Engineer: One helical arginine stands out on our target, a bacterial NIPSNAP family protein: the starting nanobody meets both its charge and its backbone.

The target is: MFTCVITYEVAPGKTEAFRDYARAWITLVEKYGGTHHGYFSPPLDHETALLPEAAFSFQGLGHPAPPNRGYALFSFPNRKAYETYRTKVGEDALCQQTTARFEEDPCFLRYDRSFSIPISCA

The starting binder, numbered sequentially rather than by an antibody scheme, is: QVQLQESGGGLVQAGDSLRLSCAASGRLADFNAVGWFRQAPGKEREFVAASDDLNFYADSVKGRFTISRNNAKNTVYLQMNSLKPEDTAVYYCVATTRLLEFVPLKEKDYDYWGQGTQVTVSS

Computed backbone of the complex, before any changes:
């Protein structure tokens, strides 16, 4: 089992579009054999007051996160399951629709994808 | 304007190996996926291999061909082992900057195409 970790640079003013993109991909990942752990977006302007100010417990190690970051985490049981998802999802109508909308009006500027091992809670 | 330039094609015998190279004029790391297509005489272009975070191959070449890339040299490679006469084709290097969450298996998924290099495998 491994977890795919994606960080996004969400385009200015596109947080609602990013949330629509995210909802489609939660559905697609789960449809094709993944377990989605959530998408996380930058706040809308009216949501900013809901967030605490950053606190730094370790002098010189803490810093504020970059603005406009989005995050996604999802897991697959093995490499073959992930490869099957990557090859099959492209034929899905929701995937095609979501891709076309992104290309017409991109909601993020770039992303980074990495793979990590989940840690068990004991 | 990014350009792709293939090299390393030629005439070989069945069972031989050949390595194709593809030089990119821009930064290879700026492409979300790179790959190879081929076109045999009188046939449609067909997918051979693609590389993004994983490597994918057509069933006809799986186990014999290996795609790789060197971002520092801005070069994509196709190592072709155990060549057969049916591998005879023009081989095209391809790349895309499109942000795709699926493997780009179709010609339309790729924005950039090289001019092609001829590979001929004699029996």
């Amino acid at each position: 089992m491994f977890t795919c970790v994606i960080t996004y640079e969400v385009a200015p003013g596109k947080t609602e579009a990013f949330r629509d993109y995210a909802r489609a991909w939660i559905t697609l990942v789960e449809k094709y054999g993944g377990t989605h752990h959530g998408y996380f977006s930058p706040p809308l302007d009216h949501e900013t007051a809901l967030l605490p100010e950053a606190a730094f417990s370790f002098q010189g190690l803490g810093h504020p996160a970059p603005p406009n970051r989005g995050y996604a985490l999802f897991s697959f049981p093995n490499r073959k399951a992930y490869e099957t998802y990557r090859t099959k999802v492209g034929e899905d109508a929701l995937c095609q629709q979501t891709t076309a909308r992104f290309e017409e009006d991109p909601c993020f500027l770039r992303y980074d994808r990495s793979f990590s091992i989940p840690i068990s809670c004991a | 304007q990014v350009q792709l330039q293939e090299s390393g094609g030629g005439l070989v015998q069945a069972g031989d190996s050949l390595r194709l190279s593809c030089a990119a004029s821009g930064r290879l790391a700026d492409f979300n996926a790179v790959g190879w297509f081929r076109q045999a005489p009188g046939k449609e272009r067909e997918f051979v291999a693609a590389s993004d975070d994983l490597n994918f191959y057509a069933d006809s070449v799986k186990g014999r061909f290996t795609i790789s890339r060197n971002n520092a040299k801005n070069t994509v490679y196709l190592q072709m082992n155990s060549l057969k006469p049916e591998d005879t084709a023009v081989y095209y290097c391809v790349a895309t900057t499109r942000l795709l969450e699926f493997v780009p298996l179709k010609e339309k998924d790729y924005d950039y195409w090289g001019q092609g290099t001829q590979v001929t495998v004699s029996s």

Analyst: That is target Arg86, which meets the CDR2 and CDR3 loops. All structures and binding effects here are computed, not measured.

Engineer: Binder Val103 rests against target Arg86 and Thr87 and shares a backbone hydrogen bond with that arginine. Is Val103Arg likely to strengthen binding?

Analyst: No, it probably weakens it greatly, and no reliable pose emerges. A positive charge beside target Arg86 may be repelled.

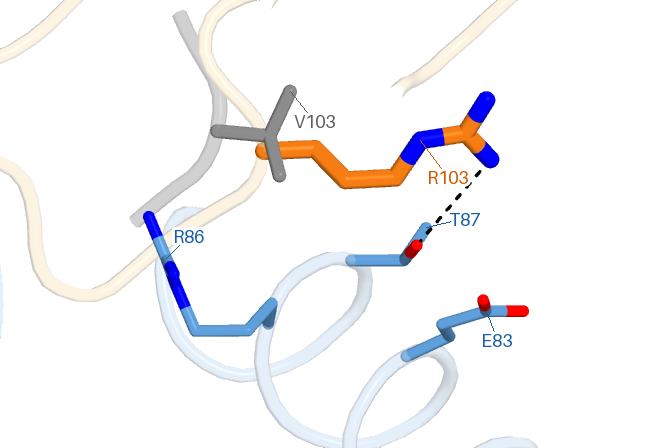
Val103Arg is shown with target Glu83, Arg86 and Thr87 (old side chain gray, new orange, target blue). In every panel, a dashed line is a polar contact in that particular model; a bond that most other predictions lack is treated as absent in the text.

Engineer: Binder Leu99 contacts target Phe102, Phe108 and Tyr111. Should the Leu99Pro candidate bind worse than the working design?

Analyst: No, it is predicted to bind about the same. Proline touches target Phe102 and Glu103, so leucine's other contacts seem dispensable. The working design keeps leucine.

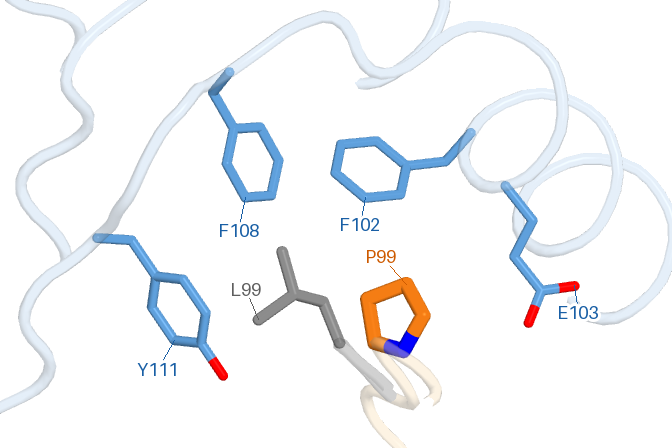
Leu99Pro appears with target Phe102, Glu103, Phe108 and Tyr111.

Engineer: Binder Arg98 forms a salt bridge with target Glu103, and the binder's own Phe102 lies against target Gly90 and Cys95. Does Arg98Tyr+Phe102Gln hurt binding?

Analyst: Yes, predicted binding suffers badly, and the pose is uncertain. Losing either the charge pair or the nonpolar packing could be responsible.

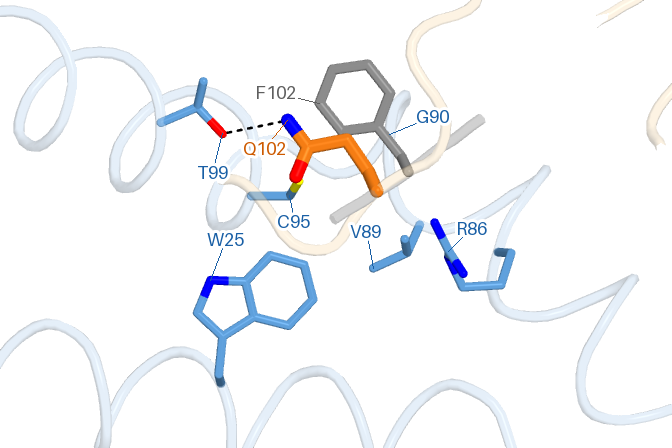
Phe102Gln appears with target Trp25, Gly90 and Cys95.

Engineer: Binder Asp53 pairs with target Arg113, while binder Leu100 grazes target Thr99, Glu103 and Tyr111. Does Asp53Ser+Leu100Tyr do anything to binding?

Analyst: Yes, it weakens predicted binding. No dependable pose shows whether the missing charge or the added bulk matters.

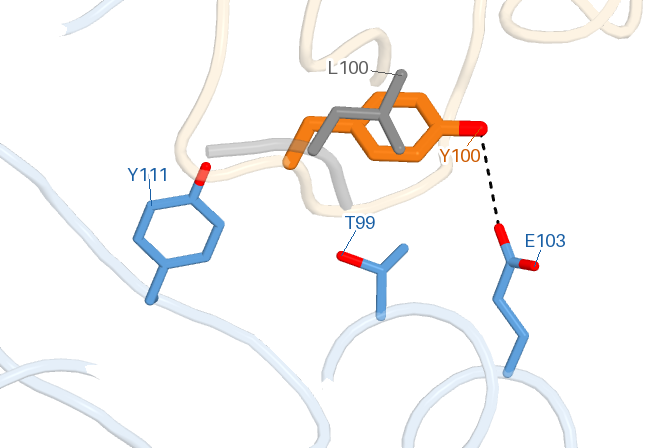
Leu100Tyr appears with target Thr99, Glu103 and Tyr111.

Engineer: Binder Phe56 leans on target Glu83 and Thr87. Should I expect Phe56His to leave binding intact, or change it?

Analyst: Expect a change for the worse. Histidine makes no lasting target contact, perhaps because a smaller, more polar ring covers those side chains' carbon atoms poorly.

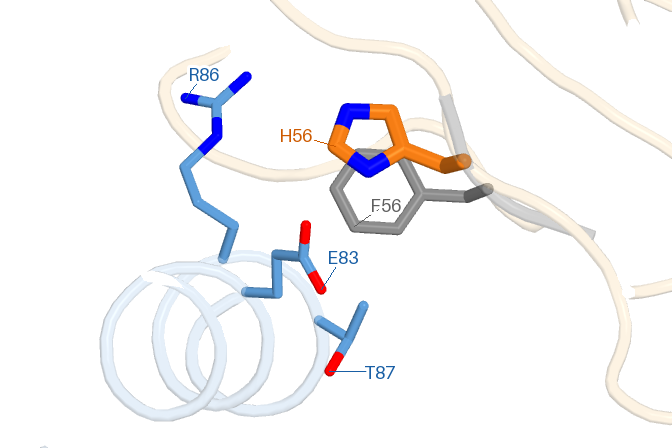
Phe56His appears with target Glu83, Arg86 and Thr87.

Engineer: Arg98Lys+Phe102His alters the partners of target Glu103, Gly90 and Cys95. Is it likely to strengthen binding?

Analyst: No, it probably weakens it, and the placement is unclear. Keeping a positive charge and a ring seems insufficient, though neither mutation can be blamed alone.

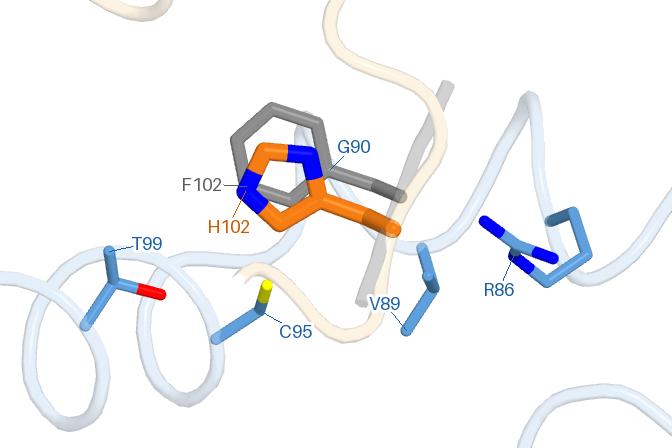
Phe102His appears with target Val89, Gly90 and Cys95.

Engineer: Phe102Leu changes only the residue on target Gly90 and Cys95. Should this candidate bind worse than the working design?

Analyst: Yes, far worse by prediction, with no trustworthy pose. Hydrophobicity alone apparently falls short. Glycine leaves the helix backbone exposed, and a flat ring may cover it better than a branched chain.

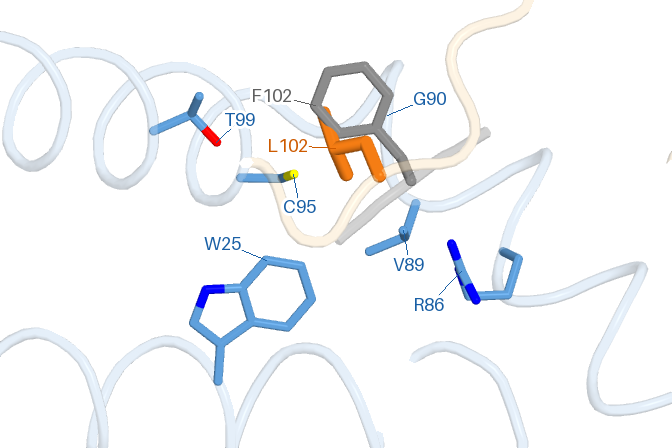
Phe102Leu appears with target Trp25, Gly90 and Cys95.

Engineer: At that same glycine and cysteine patch, does Phe102Arg hurt binding?

Analyst: Yes, the computed loss is large, and the contacts are unresolved. Burying a charge on that uncharged patch is probably costly.

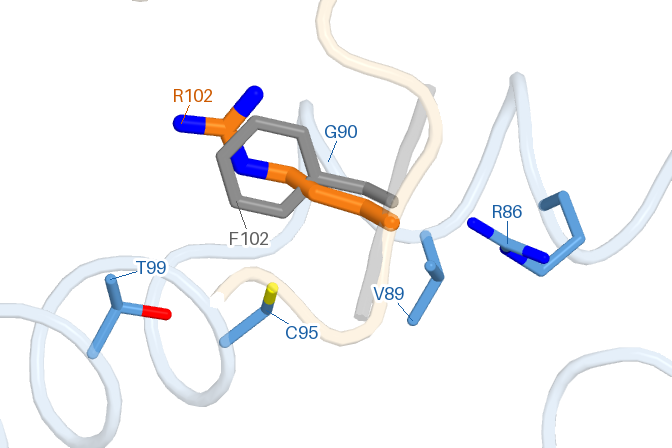
Phe102Arg appears with target Arg86, Gly90 and Cys95.

Engineer: Binder Leu100 lightly brushes target Thr99, Glu103 and Tyr111. Does Leu100Glu do anything to binding?

Analyst: Yes, it sharply weakens predicted binding and leaves no clear pose. Repulsion from target Glu103 is plausible, since charges interact even without close packing.

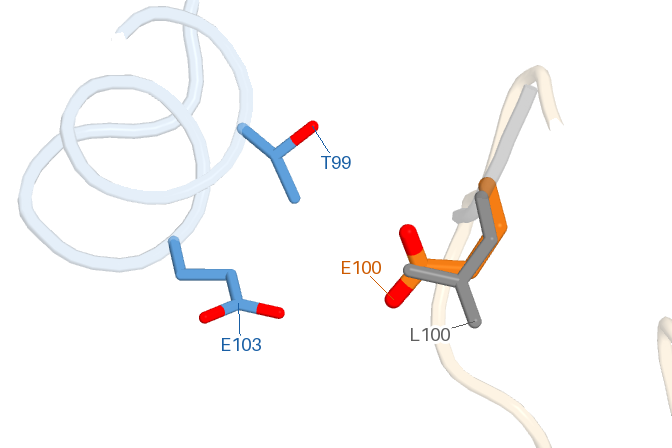
Leu100Glu appears with target Thr99 and Glu103.

Engineer: Asp53Val+Phe102Asp replaces the partner of target Arg113 and the ring on target Gly90 and Cys95. Should I expect binding to hold or change?

Analyst: Expect it to become much worse, with no settled pose. An acid may suit the ring's patch poorly, but the salt bridge goes too.

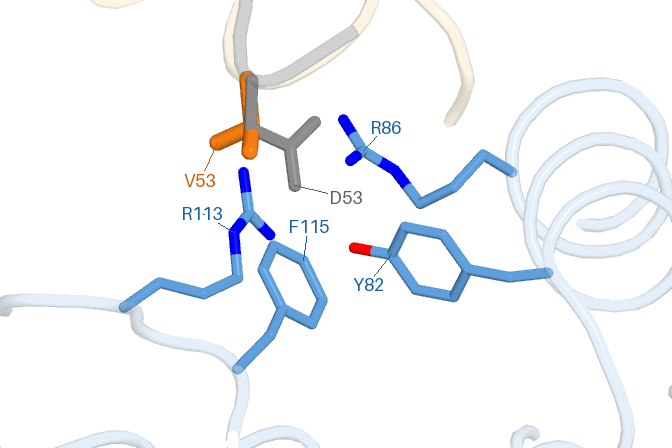
Asp53Val is overlaid on the working design's pose, with target Tyr82, Arg86, Arg113 and Phe115.

Engineer: At those same contacts, is Asp53Trp+Phe102Asp likely to strengthen binding?

Analyst: No, a large loss is predicted, again without a reliable pose. The shared Phe102Asp is a suspect, although no candidate isolates it.

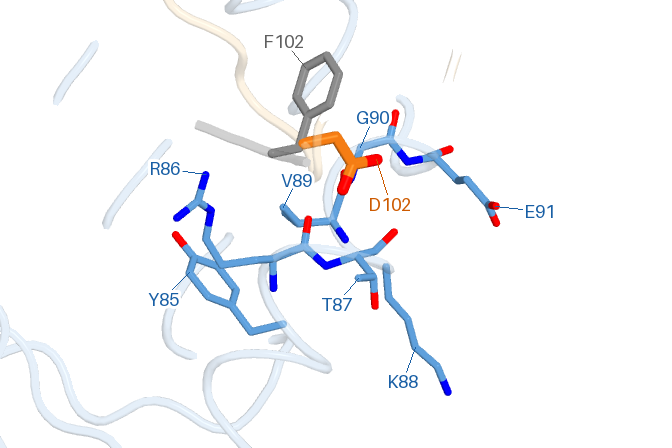
Phe102Asp is overlaid on the working design's pose, with target Arg86, Val89 and Gly90.

Engineer: Binder Asp52 forms a salt bridge with target Arg86. Should the Asp52Ser candidate bind worse than the working design?

Analyst: No, it is predicted to bind far better. Serine hardly reaches that arginine, but binder Asp53 gains packing against target Tyr82 and Arg113, and binder Leu54 against target Arg79. Removing one of two adjacent acids may let CDR2 settle better, and a salt bridge does not always repay the cost of shedding water. Asp52Ser joins the working design.

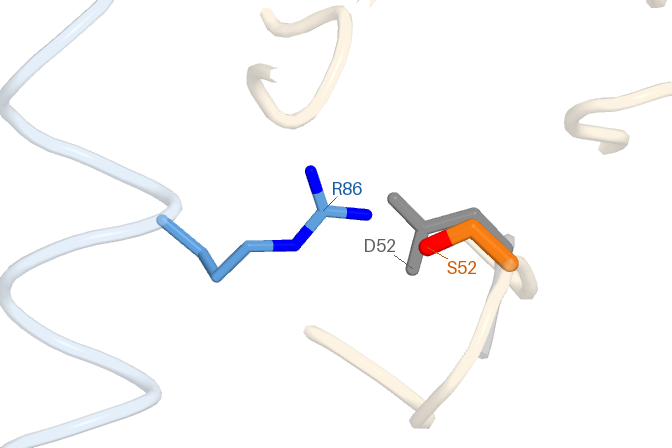
Asp52Ser appears with target Arg86.

Engineer: Binder Asp53 now pairs with target Arg86 and Arg113, hydrogen-bonds to target Tyr82, and packs against target Tyr82, Arg113 and Phe115. Binder Leu54 touches target Arg79, Tyr82 and Phe115. Does Asp53Phe+Leu54Phe hurt binding?

Analyst: No, it helps predicted binding, and both mutations are carried forward. Binder Phe53 lies against target Arg86 and Arg113, and binder Phe54 covers target Tyr82, Glu83, Arg86 and Thr87. Binder Glu101 gains a salt bridge to target Arg86. Meanwhile, binder Phe56 leaves target Glu83 and Arg86, and binder Leu100 loses a backbone hydrogen bond to target Tyr111. Aromatic rings stack well on arginines, which may outweigh those losses, but the credit belongs to the pair.

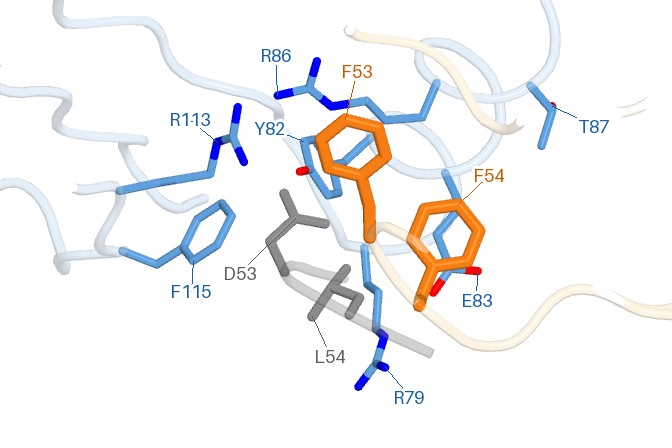
Asp53Phe+Leu54Phe appears with target Tyr82, Glu83, Arg86, Thr87 and Arg113.

Engineer: Phe54Tyr+Phe102Gln changes the ring on target Tyr82, Glu83, Arg86 and Thr87, and the one on target Gly90 and Cys95. Does it do anything to binding?

Analyst: Yes, it greatly weakens modelled binding, leaving the pose uncertain. Every candidate lacking binder Phe102 so far fares worse, so the tyrosine need not be at fault.

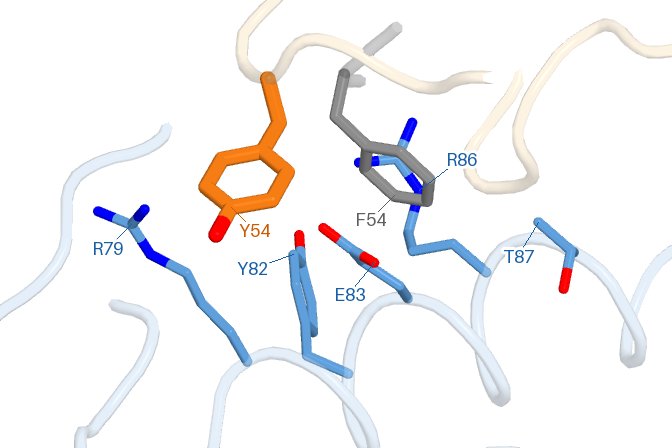
Phe54Tyr appears with target Tyr82, Glu83, Arg86 and Thr87.

Engineer: Binder Phe54 covers that helix face, and binder Leu100 now skims target Thr99 and Glu103. Should I expect Phe54Gly+Leu100Ile to leave binding intact?

Analyst: Expect a large change for the worse. The glycine has no stable target contact, and binder Glu101 loses its bridge to target Arg86. Hydrogen bonds do appear, from binder Asn32 and the Ile100 backbone to target Tyr111, and from binder Ser52 to target Arg86. They seemingly cannot replace the ring's packing, though isoleucine may also carry a cost.

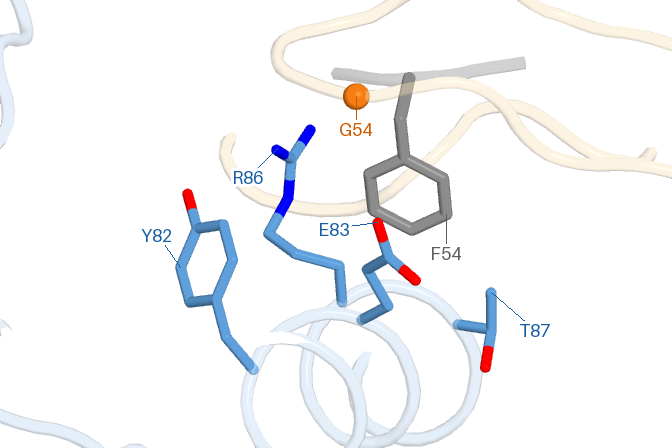
Phe54Gly appears with target Tyr82, Glu83, Arg86 and Thr87.

Engineer: Binder Leu99 touches target Phe102, and binder Phe102 still sits on target Gly90 and Cys95. Is Leu99Ile+Phe102Asn likely to strengthen binding?

Analyst: No, predicted binding drops steeply, with no convincing pose. Given the earlier tolerance of proline at binder position 99, the lost ring is the likelier cause.

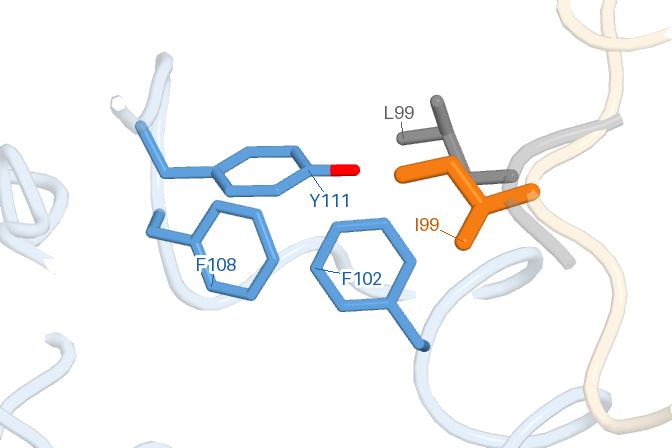
Leu99Ile is overlaid on the working design's pose, with target Phe102, Phe108 and Tyr111.

Engineer: Binder Ser52 has no persistent target contact, while binder Phe53 rests on target Arg86 and Arg113. Should Ser52Asp+Phe53Thr bind worse than the working design?

Analyst: Yes, it is predicted to bind much worse. The aspartate regains its bridge to target Arg86 as binder Glu101 loses its own, and the threonine touches target Phe115. Binder Phe54 trades target Arg86 and Thr87 for Arg79, and binder Phe56 regains target Glu83. Competition between the acids, loss of the ring, or both may explain the result.

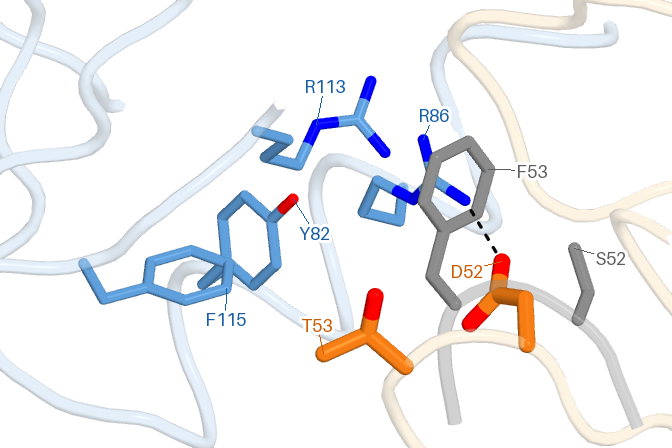
Ser52Asp+Phe53Thr appears with target Tyr82, Arg86, Arg113 and Phe115.

Engineer: Which design comes out best?

Analyst: Asp52Ser+Asp53Phe+Leu54Phe is predicted to bind far better than the start, with a confidently modelled interface.

Its sequence is: QVQLQESGGGLVQAGDSLRLSCAASGRLADFNAVGWFRQAPGKEREFVAASSFFNFYADSVKGRFTISRNNAKNTVYLQMNSLKPEDTAVYYCVATTRLLEFVPLKEKDYDYWGQGTQVTVSS

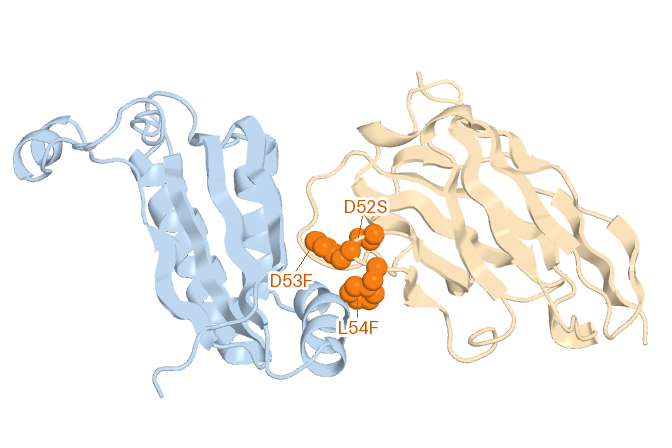
The final complex shows the target in pale blue and the binder in pale orange, with changed side chains as orange spheres.

Engineer: What does this target want from a binder?

Analyst: In CDR2, the predictions favor small, neutral serine at 52 and phenylalanines together at 53 and 54, covering target Arg86, Arg113 and the helix from Tyr82 to Thr87. They prefer phenylalanine to histidine at binder position 56.

In CDR3, they favor binder Phe102 on target Gly90 and Cys95, and binder Val103 against target Arg86 and Thr87. Binder Glu101 pairs with both arginines and binder Arg98 with target Glu103, though no candidate isolates either role. Binder position 99 shows some latitude.

They argue against replacing binder Phe102, restoring aspartate at binder position 52, or placing like charges together, as with glutamate at binder position 100 or arginine at 103.